# Nanobody designs against ribonuclease VapC

The target was the bacterial ribonuclease VapC.

Target sequence: MIVVDTNVLVRLLVDDPGSGEQVRTARTRVKHAKQVFVPQVVQAETVWVLESAYGLDKTTIISILEHLARNQAFVLQHEASHQKALSAYRKGSADFADYLIWAQCEAAGHPLLTFDRRLARTAGVIGLGP

Starting nanobody, numbered sequentially along the chain: QVQLQESGGGLVQAGESLRLSCAASGGTFRIKAMGWFRQAPGKEREFVASINRGGYVKYAMDFVKGRFTISRDNSKNTLYLQMNSLKPEDTAVYYCAAIDGSGNYDDEEDYDYWGQGTQVTVSS

The predicted pose of the binder on its target:
Amino acid sequence: MIVVDTNVLVRLLVDDPGSGEQVRTARTRVKHAKQVFVPQVVQAETVWVLESAYGLDKTTIISILEHLARNQAFVLQHEASHQKALSAYRKGSADFADYLIWAQCEAAGHPLLTFDRRLARTAGVIGLGP
Amino acid sequence: QVQLQESGGGLVQAGESLRLSCAASGGTFRIKAMGWFRQAPGKEREFVASINRGGYVKYAMDFVKGRFTISRDNSKNTLYLQMNSLKPEDTAVYYCAAIDGSGNYDDEEDYDYWGQGTQVTVSS
């Protein structure tokens, strides 16, 4: 089992012109290792990179997150939190990273405070307003 | 609150160009993307183009022929739509819109803030 950072994970998930050698190298190492551990911070950063650097919309990002969750080659850190965050991300309009924070707070039994009106619509979240 | 104000519409002849502007104010740091939509008489509002915070642009399929170009000036918080080679079928009210949440940038239901619109009329 190997661990990947965000740059490697993005190369595994999307085509990037001019990165064909990097993609082949990464896939070869993943095939040899059989499983890839994905830290939760990498899960969050990957979504940000896909949105901001690749211009992907929410529907495509959700498909990628679903792929990560169902592909047995990926072992997600805090998989239960990933699944809970993904479910909320489909229904709400806050950032995926915000739903990961919320899922961790829920698992720990702690309230989450936010200025983000979109995140404040989530169960158990306390909105502080503008 | 984010507020959007369009300008630059008017009456032009087919083949001419127009540049629409949209000035954004009030909380603009939260905007993830801005876009242009249009509504012709008796038709549903349709997506024209969008640009996100990172500069990634998206165009409706029908405008991919290179007639329309979306851009922005971050120093002025202003969104532009350059419309070249205008045709009578481009006649519509053009709306500026902004999104501050996660969503699809070509889906009008995901946009949170809307301008009042500016009329573009293209005569044959």

All structures and binding outcomes here were computed, not measured.

## 1. S102I, G103V and Y105F

The S102I, G103V and Y105F mutant was predicted to be far less able to bind than the starting template. In the binder's CDR3, Ser102 had hydrogen-bonded to target Lys58, Ser93 and Ala94, and Tyr105 to target Glu51. The swaps removed both hydroxyls and added bulk at Gly103. No reliable pose emerged, and no single swap could be blamed.

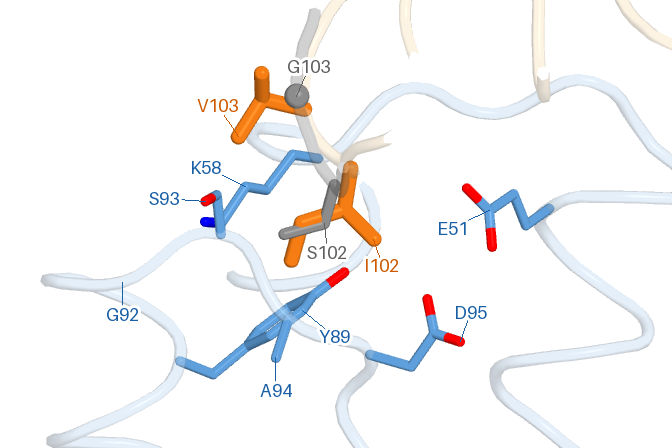
S102I and G103V laid onto the template's pose near target Lys58, Tyr89 and Ser93, with old side chains gray, new ones orange and target residues blue. Throughout, dashed lines are the polar contacts of just the one model drawn; some don't hold up in repeat predictions, and the text doesn't count them.

## 2. Y56R

The computed binding call for Y56R was essentially no change. In CDR2, arginine rested against target Tyr54 and Gly55 as tyrosine had, suggesting that this contact did not need an aromatic ring. The template kept Tyr56.

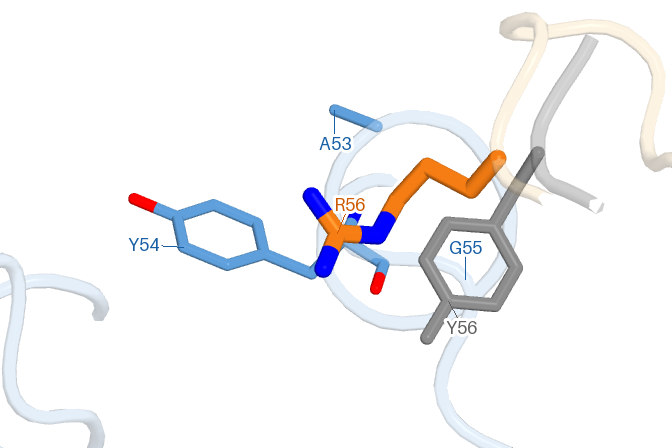
Y56R beside target Ala53, Tyr54 and Gly55.

## 3. Y56S

With Y56S, the binder's modelled hold on the target was about the same. The short serine only grazed target Tyr54 and Gly55, so the tyrosine's packing apparently contributed little. The swap was not adopted.

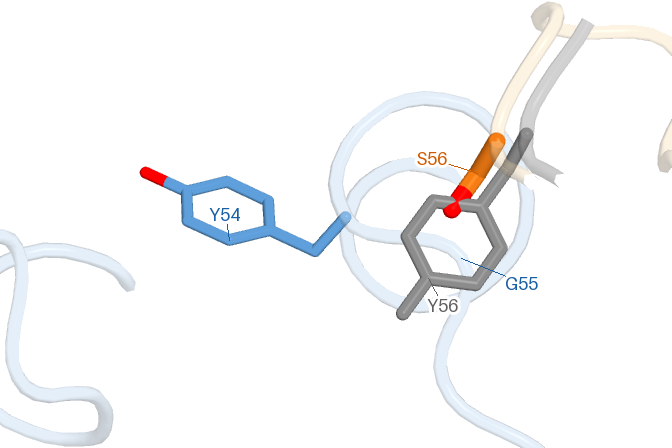
Y56S beside target Tyr54 and Gly55.

## 4. D100N, S102L and G103Q

Following D100N, S102L and G103Q, predicted binding was greatly reduced, and the mutant could not be placed reliably. Binder Asp100 lost the charge that had paired with target Arg117 and Arg118, Ser102 lost its hydroxyl, and Gly103 gained a side chain. Any of these CDR3 changes could have been responsible, and none was kept.

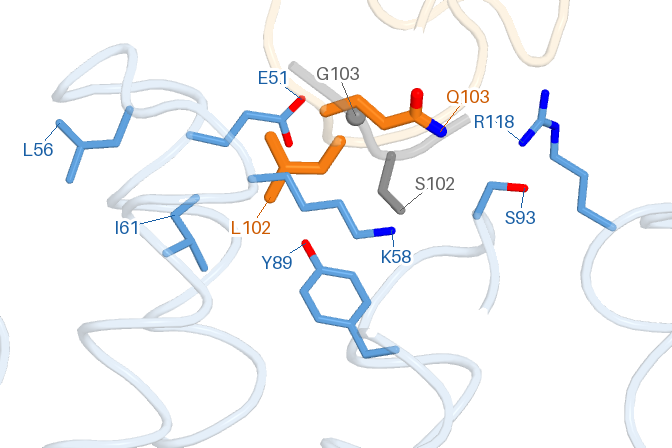
S102L and G103Q near target Lys58, Tyr89, Ser93 and Arg118.

## 5. I99M

Predicted binding, given I99M, rose, and this mutant became the template. Neither isoleucine nor methionine at this CDR3 position made lasting contact with the target, but binder Tyr105 now lay against target Asp57. The more flexible methionine may have let the loop settle differently, though the contacts did not establish a cause.

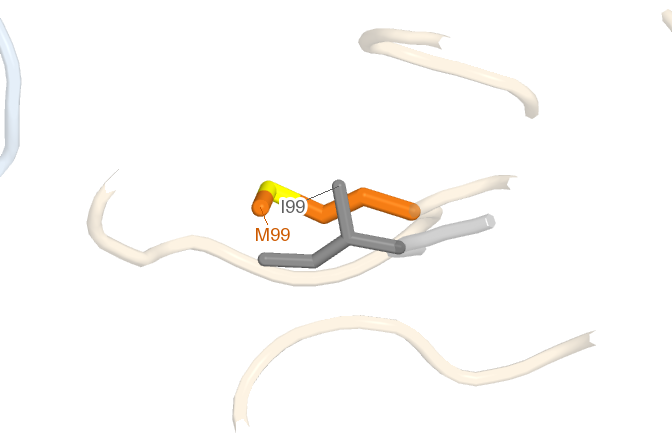
I99M, with no target residue close enough to be drawn.

## 6. R53K, Y56R and D107T

The R53K, Y56R and D107T mutant was predicted to be better able to bind, and all three swaps joined Met99 in the template. Binder Arg56 kept the packing against target Tyr54 and Gly55 and also reached Ala53, hydrogen-bonding to its backbone. Binder Tyr105 gained contact with target Gly55.

In CDR2, Lys53 gave up the arginine's faint contact with target Trp48, while CDR3 position 107 stayed clear of the target before and after. Y56R alone had made little difference on the starting template, so the gain could be credited only to the set.

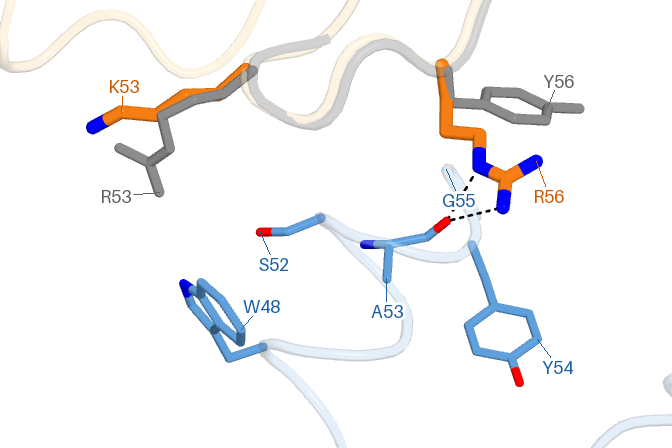
Y56R and R53K near target Trp48, Ala53, Tyr54 and Gly55.

## 7. K32Y

The computed binding call for K32Y was a large loss. In the template, CDR1 Lys32 formed salt bridges with target Glu51 and Asp95. The neutral tyrosine made no lasting contact, and binder Tyr105 also slipped off target Gly55. This acidic patch appeared to need a positive partner, and Lys32 stayed.

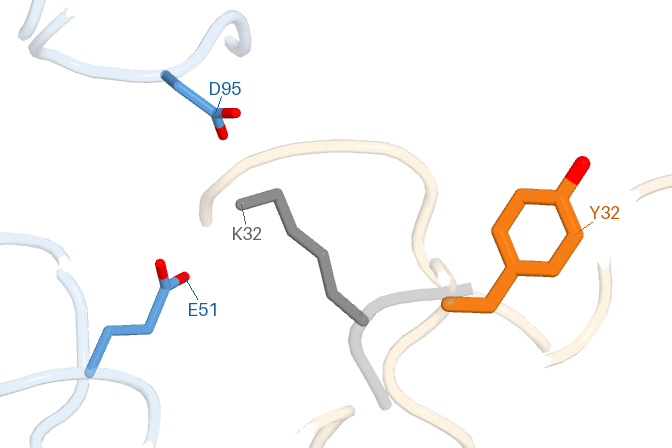
K32Y near target Glu51 and Asp95.

## 8. G101L

With G101L, the modelled hold on the target loosened sharply, leaving no dependable pose. CDR3 Gly101 had only brushed target Ser93 and Arg118. Its value probably lay in its small size or backbone freedom, neither of which leucine could offer, and the glycine was retained.

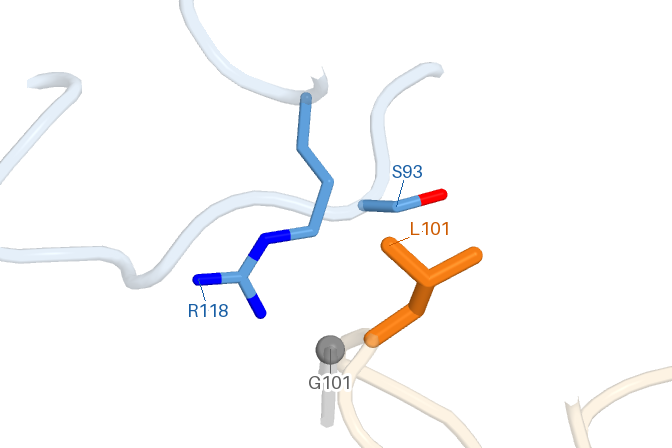
G101L near target Ser93 and Arg118.

## 9. D100Y

Following D100Y, predicted binding was reduced, and the swap was dropped. Binder Asp100 had formed salt bridges with target Arg117 and Arg118, whereas tyrosine only grazed Arg118. Binder Arg56 also traded its packing against target Ala53 for a hydrogen bond to the Tyr54 backbone. The missing negative charge beside the arginines was a likely cause, although the bulky ring may have contributed.

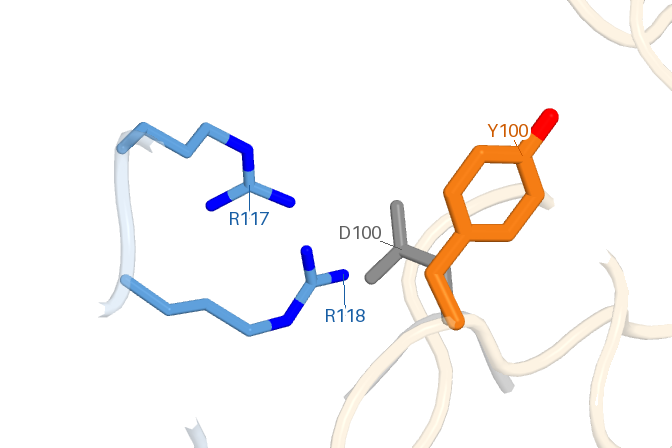
D100Y near target Arg117 and Arg118.

## 10. N104D, Y105R and Y113L

Predicted binding, given N104D, Y105R and Y113L, dropped steeply, and no convincing complex was found. Binder Asn104 had lain against target Asp57 and hydrogen-bonded to Lys58 and Thr59. Binder Tyr105 had covered target Gly55 and Asp57, and Tyr113 had hydrogen-bonded to target Arg117.

An aspartate at 104 would lack the amide donor and might repel target Asp57, but the effects of the three CDR3 swaps could not be separated. The template was unchanged.

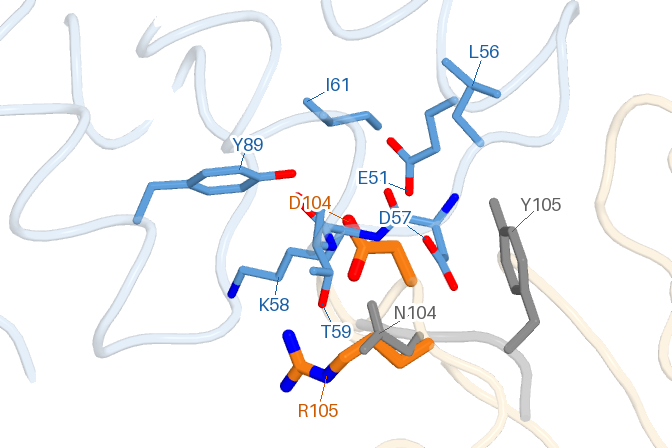
N104D and Y105R laid onto the template's pose near target Glu51, Asp57, Lys58 and Thr59.

## 11. G103L

The G103L mutant was predicted to be much less able to bind, with no trustworthy pose. In the template, the backbone of Gly103 hydrogen-bonded to the backbone of target Lys58. Such a close approach probably left no room for leucine, in keeping with the losses in mutants that included valine or glutamine here. Gly103 stayed.

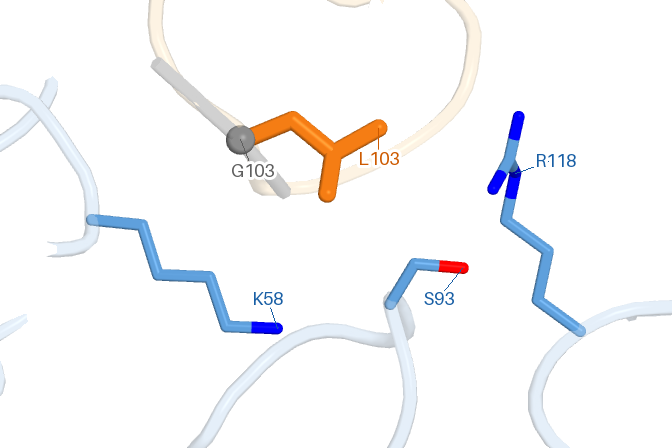
G103L near target Lys58, Ser93 and Arg118.

## 12. S102G

The computed binding call for S102G was a large loss, and the binder's position became uncertain. Binder Ser102 had nestled against target Lys58 and Tyr89, hydrogen-bonding to Lys58 and the backbones of Ser93 and Ala94. Glycine added no bulk, so the loss pointed to the missing hydroxyl or a floppier loop. The template kept serine.

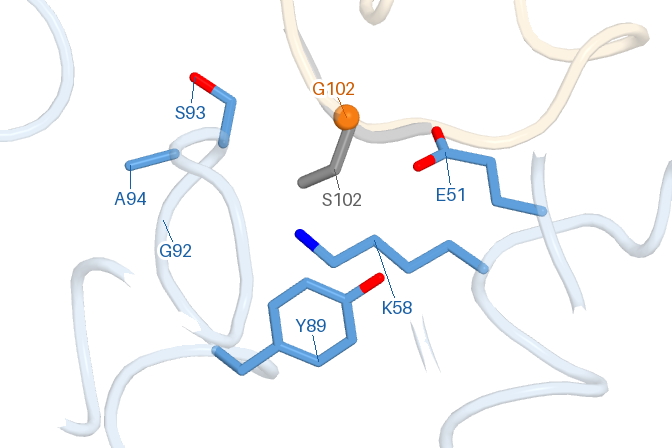
S102G among target Lys58, Tyr89, Ser93 and Ala94.

## 13. D112Q

With D112Q, the modelled hold on the target was roughly unchanged. The salt bridge from CDR3 Asp112 to target Arg118 gave way to simple packing by glutamine. Binder Asp100 and Tyr113 both lost their links to target Arg117, while binder Tyr105 gained a hydrogen bond to the target Glu51 backbone. The charge at 112 seemed dispensable, perhaps because Asp100 still paired with Arg118. The swap was not carried forward.

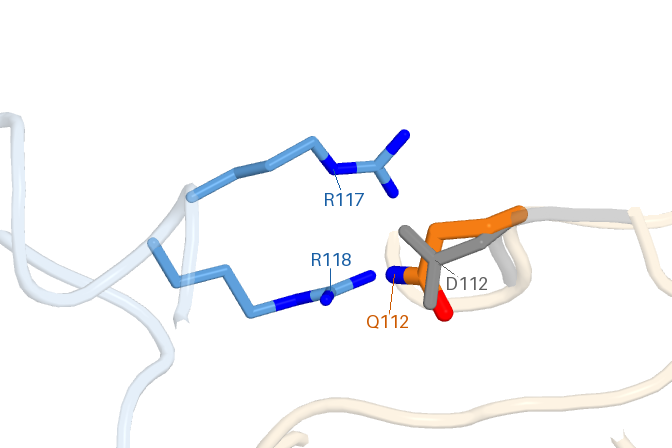
D112Q near target Arg117 and Arg118.

## 14. N104Y

Following N104Y, predicted binding was greatly reduced. Binder Asn104 had hydrogen-bonded to target Thr59 and the backbones of Lys58 and Thr59. Tyrosine instead leaned on target Lys58 and Ile62 and bonded to the Arg90 backbone.

Binder Ser102 gained bonds to target Lys58 and Asp95, but CDR2 shifted: Asn52 moved its bond from the target Glu51 backbone to Gly55, and Arg56 lost target Ala53. The ring appeared to force a less favorable fit despite the new contacts, and Asn104 stayed.

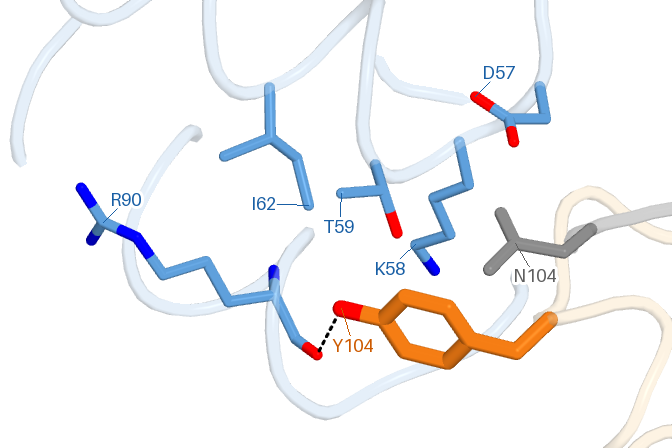
N104Y near target Lys58, Thr59, Ile62 and Arg90.

## 15. S102E

Predicted binding, given S102E, dropped. Glutamate kept the backbone bond to target Ser93 and hydrogen-bonded to Tyr89, but lost serine's other hydrogen bonds and brought a negative charge close to target Glu51 and Asp95. Binder Lys32 lost its salt bridge to Glu51, and binder Tyr105 left target Gly55.

Repulsion probably contributed, and together with S102G the result suggested a site suited to a small, neutral hydroxyl. The swap was dropped.

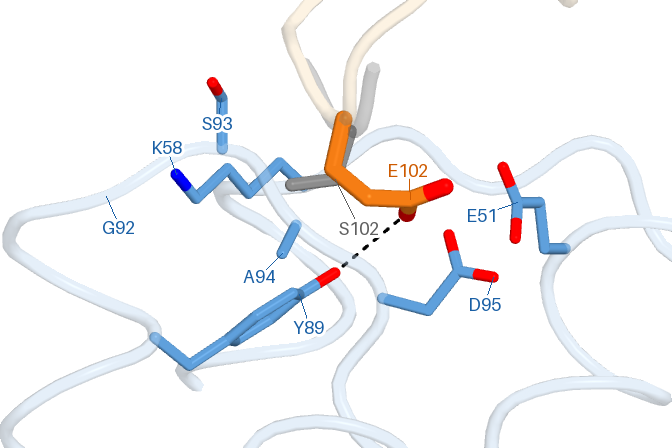
S102E among target Glu51, Tyr89, Ser93 and Asp95.

## 16. G103K

The G103K mutant was predicted to be far less able to bind and had no reliable pose. Lysine would put a positive charge near target Lys58, whose backbone binder Gly103 had bonded. Since neutral leucine had fared similarly, crowding or lost backbone freedom was the simpler explanation. The template stood.

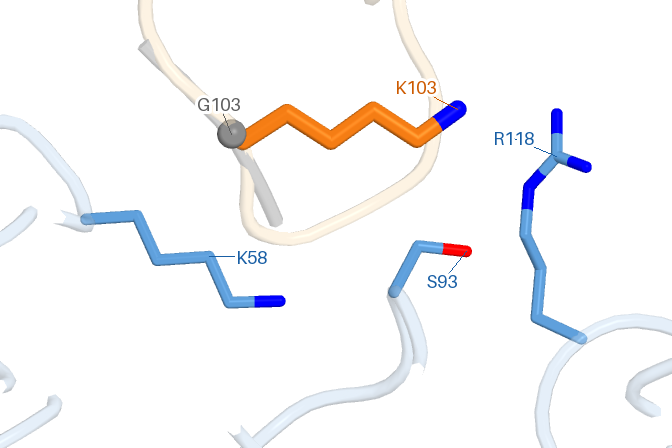
G103K near target Lys58, Ser93 and Arg118.

## Final design and what VapC favors

The best design was mutant 6, carrying R53K, Y56R, I99M and D107T. It was predicted to bind far better than the starting nanobody, with moderate confidence in the modelled interface.

Final sequence: QVQLQESGGGLVQAGESLRLSCAASGGTFRIKAMGWFRQAPGKEREFVASINKGGRVKYAMDFVKGRFTISRDNSKNTLYLQMNSLKPEDTAVYYCAAMDGSGNYDTEEDYDYWGQGTQVTVSS

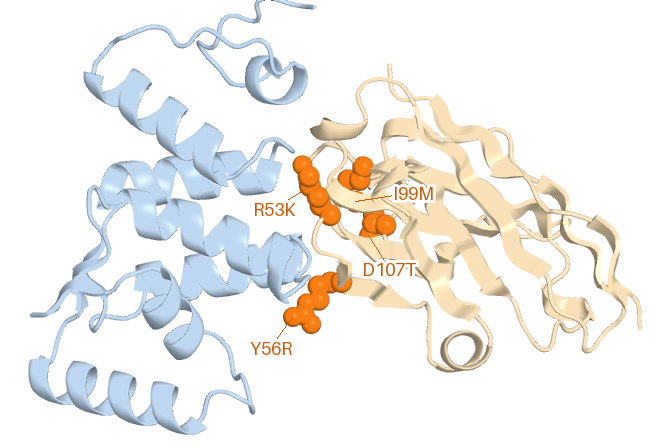
The final complex, with the target pale blue, the binder pale orange and side chains that differ from the start as orange spheres.

The predictions favored a compact CDR3 stretch against target Asp57 to Thr59, Tyr89 and Ser93 to Ala94: glycine at binder positions 101 and 103, a small hydroxyl at 102 and a short amide at 104. They also favored complementary charges, with binder Lys32 facing target Glu51 and Asp95, and binder Asp100 facing target Arg117 and Arg118. Binder Asn52, Lys58, Tyr105 and Tyr113 added contacts but were never swapped alone.

Binder positions 56 and 112 were tolerant, and the predicted gains came from methionine at 99 and the combined swaps at 53, 56 and 107. The predictions argued against bulk at 101, 103 or 104, removing or acidifying the side chain at 102, and replacing the charged residue at 32 or 100 with an aromatic one.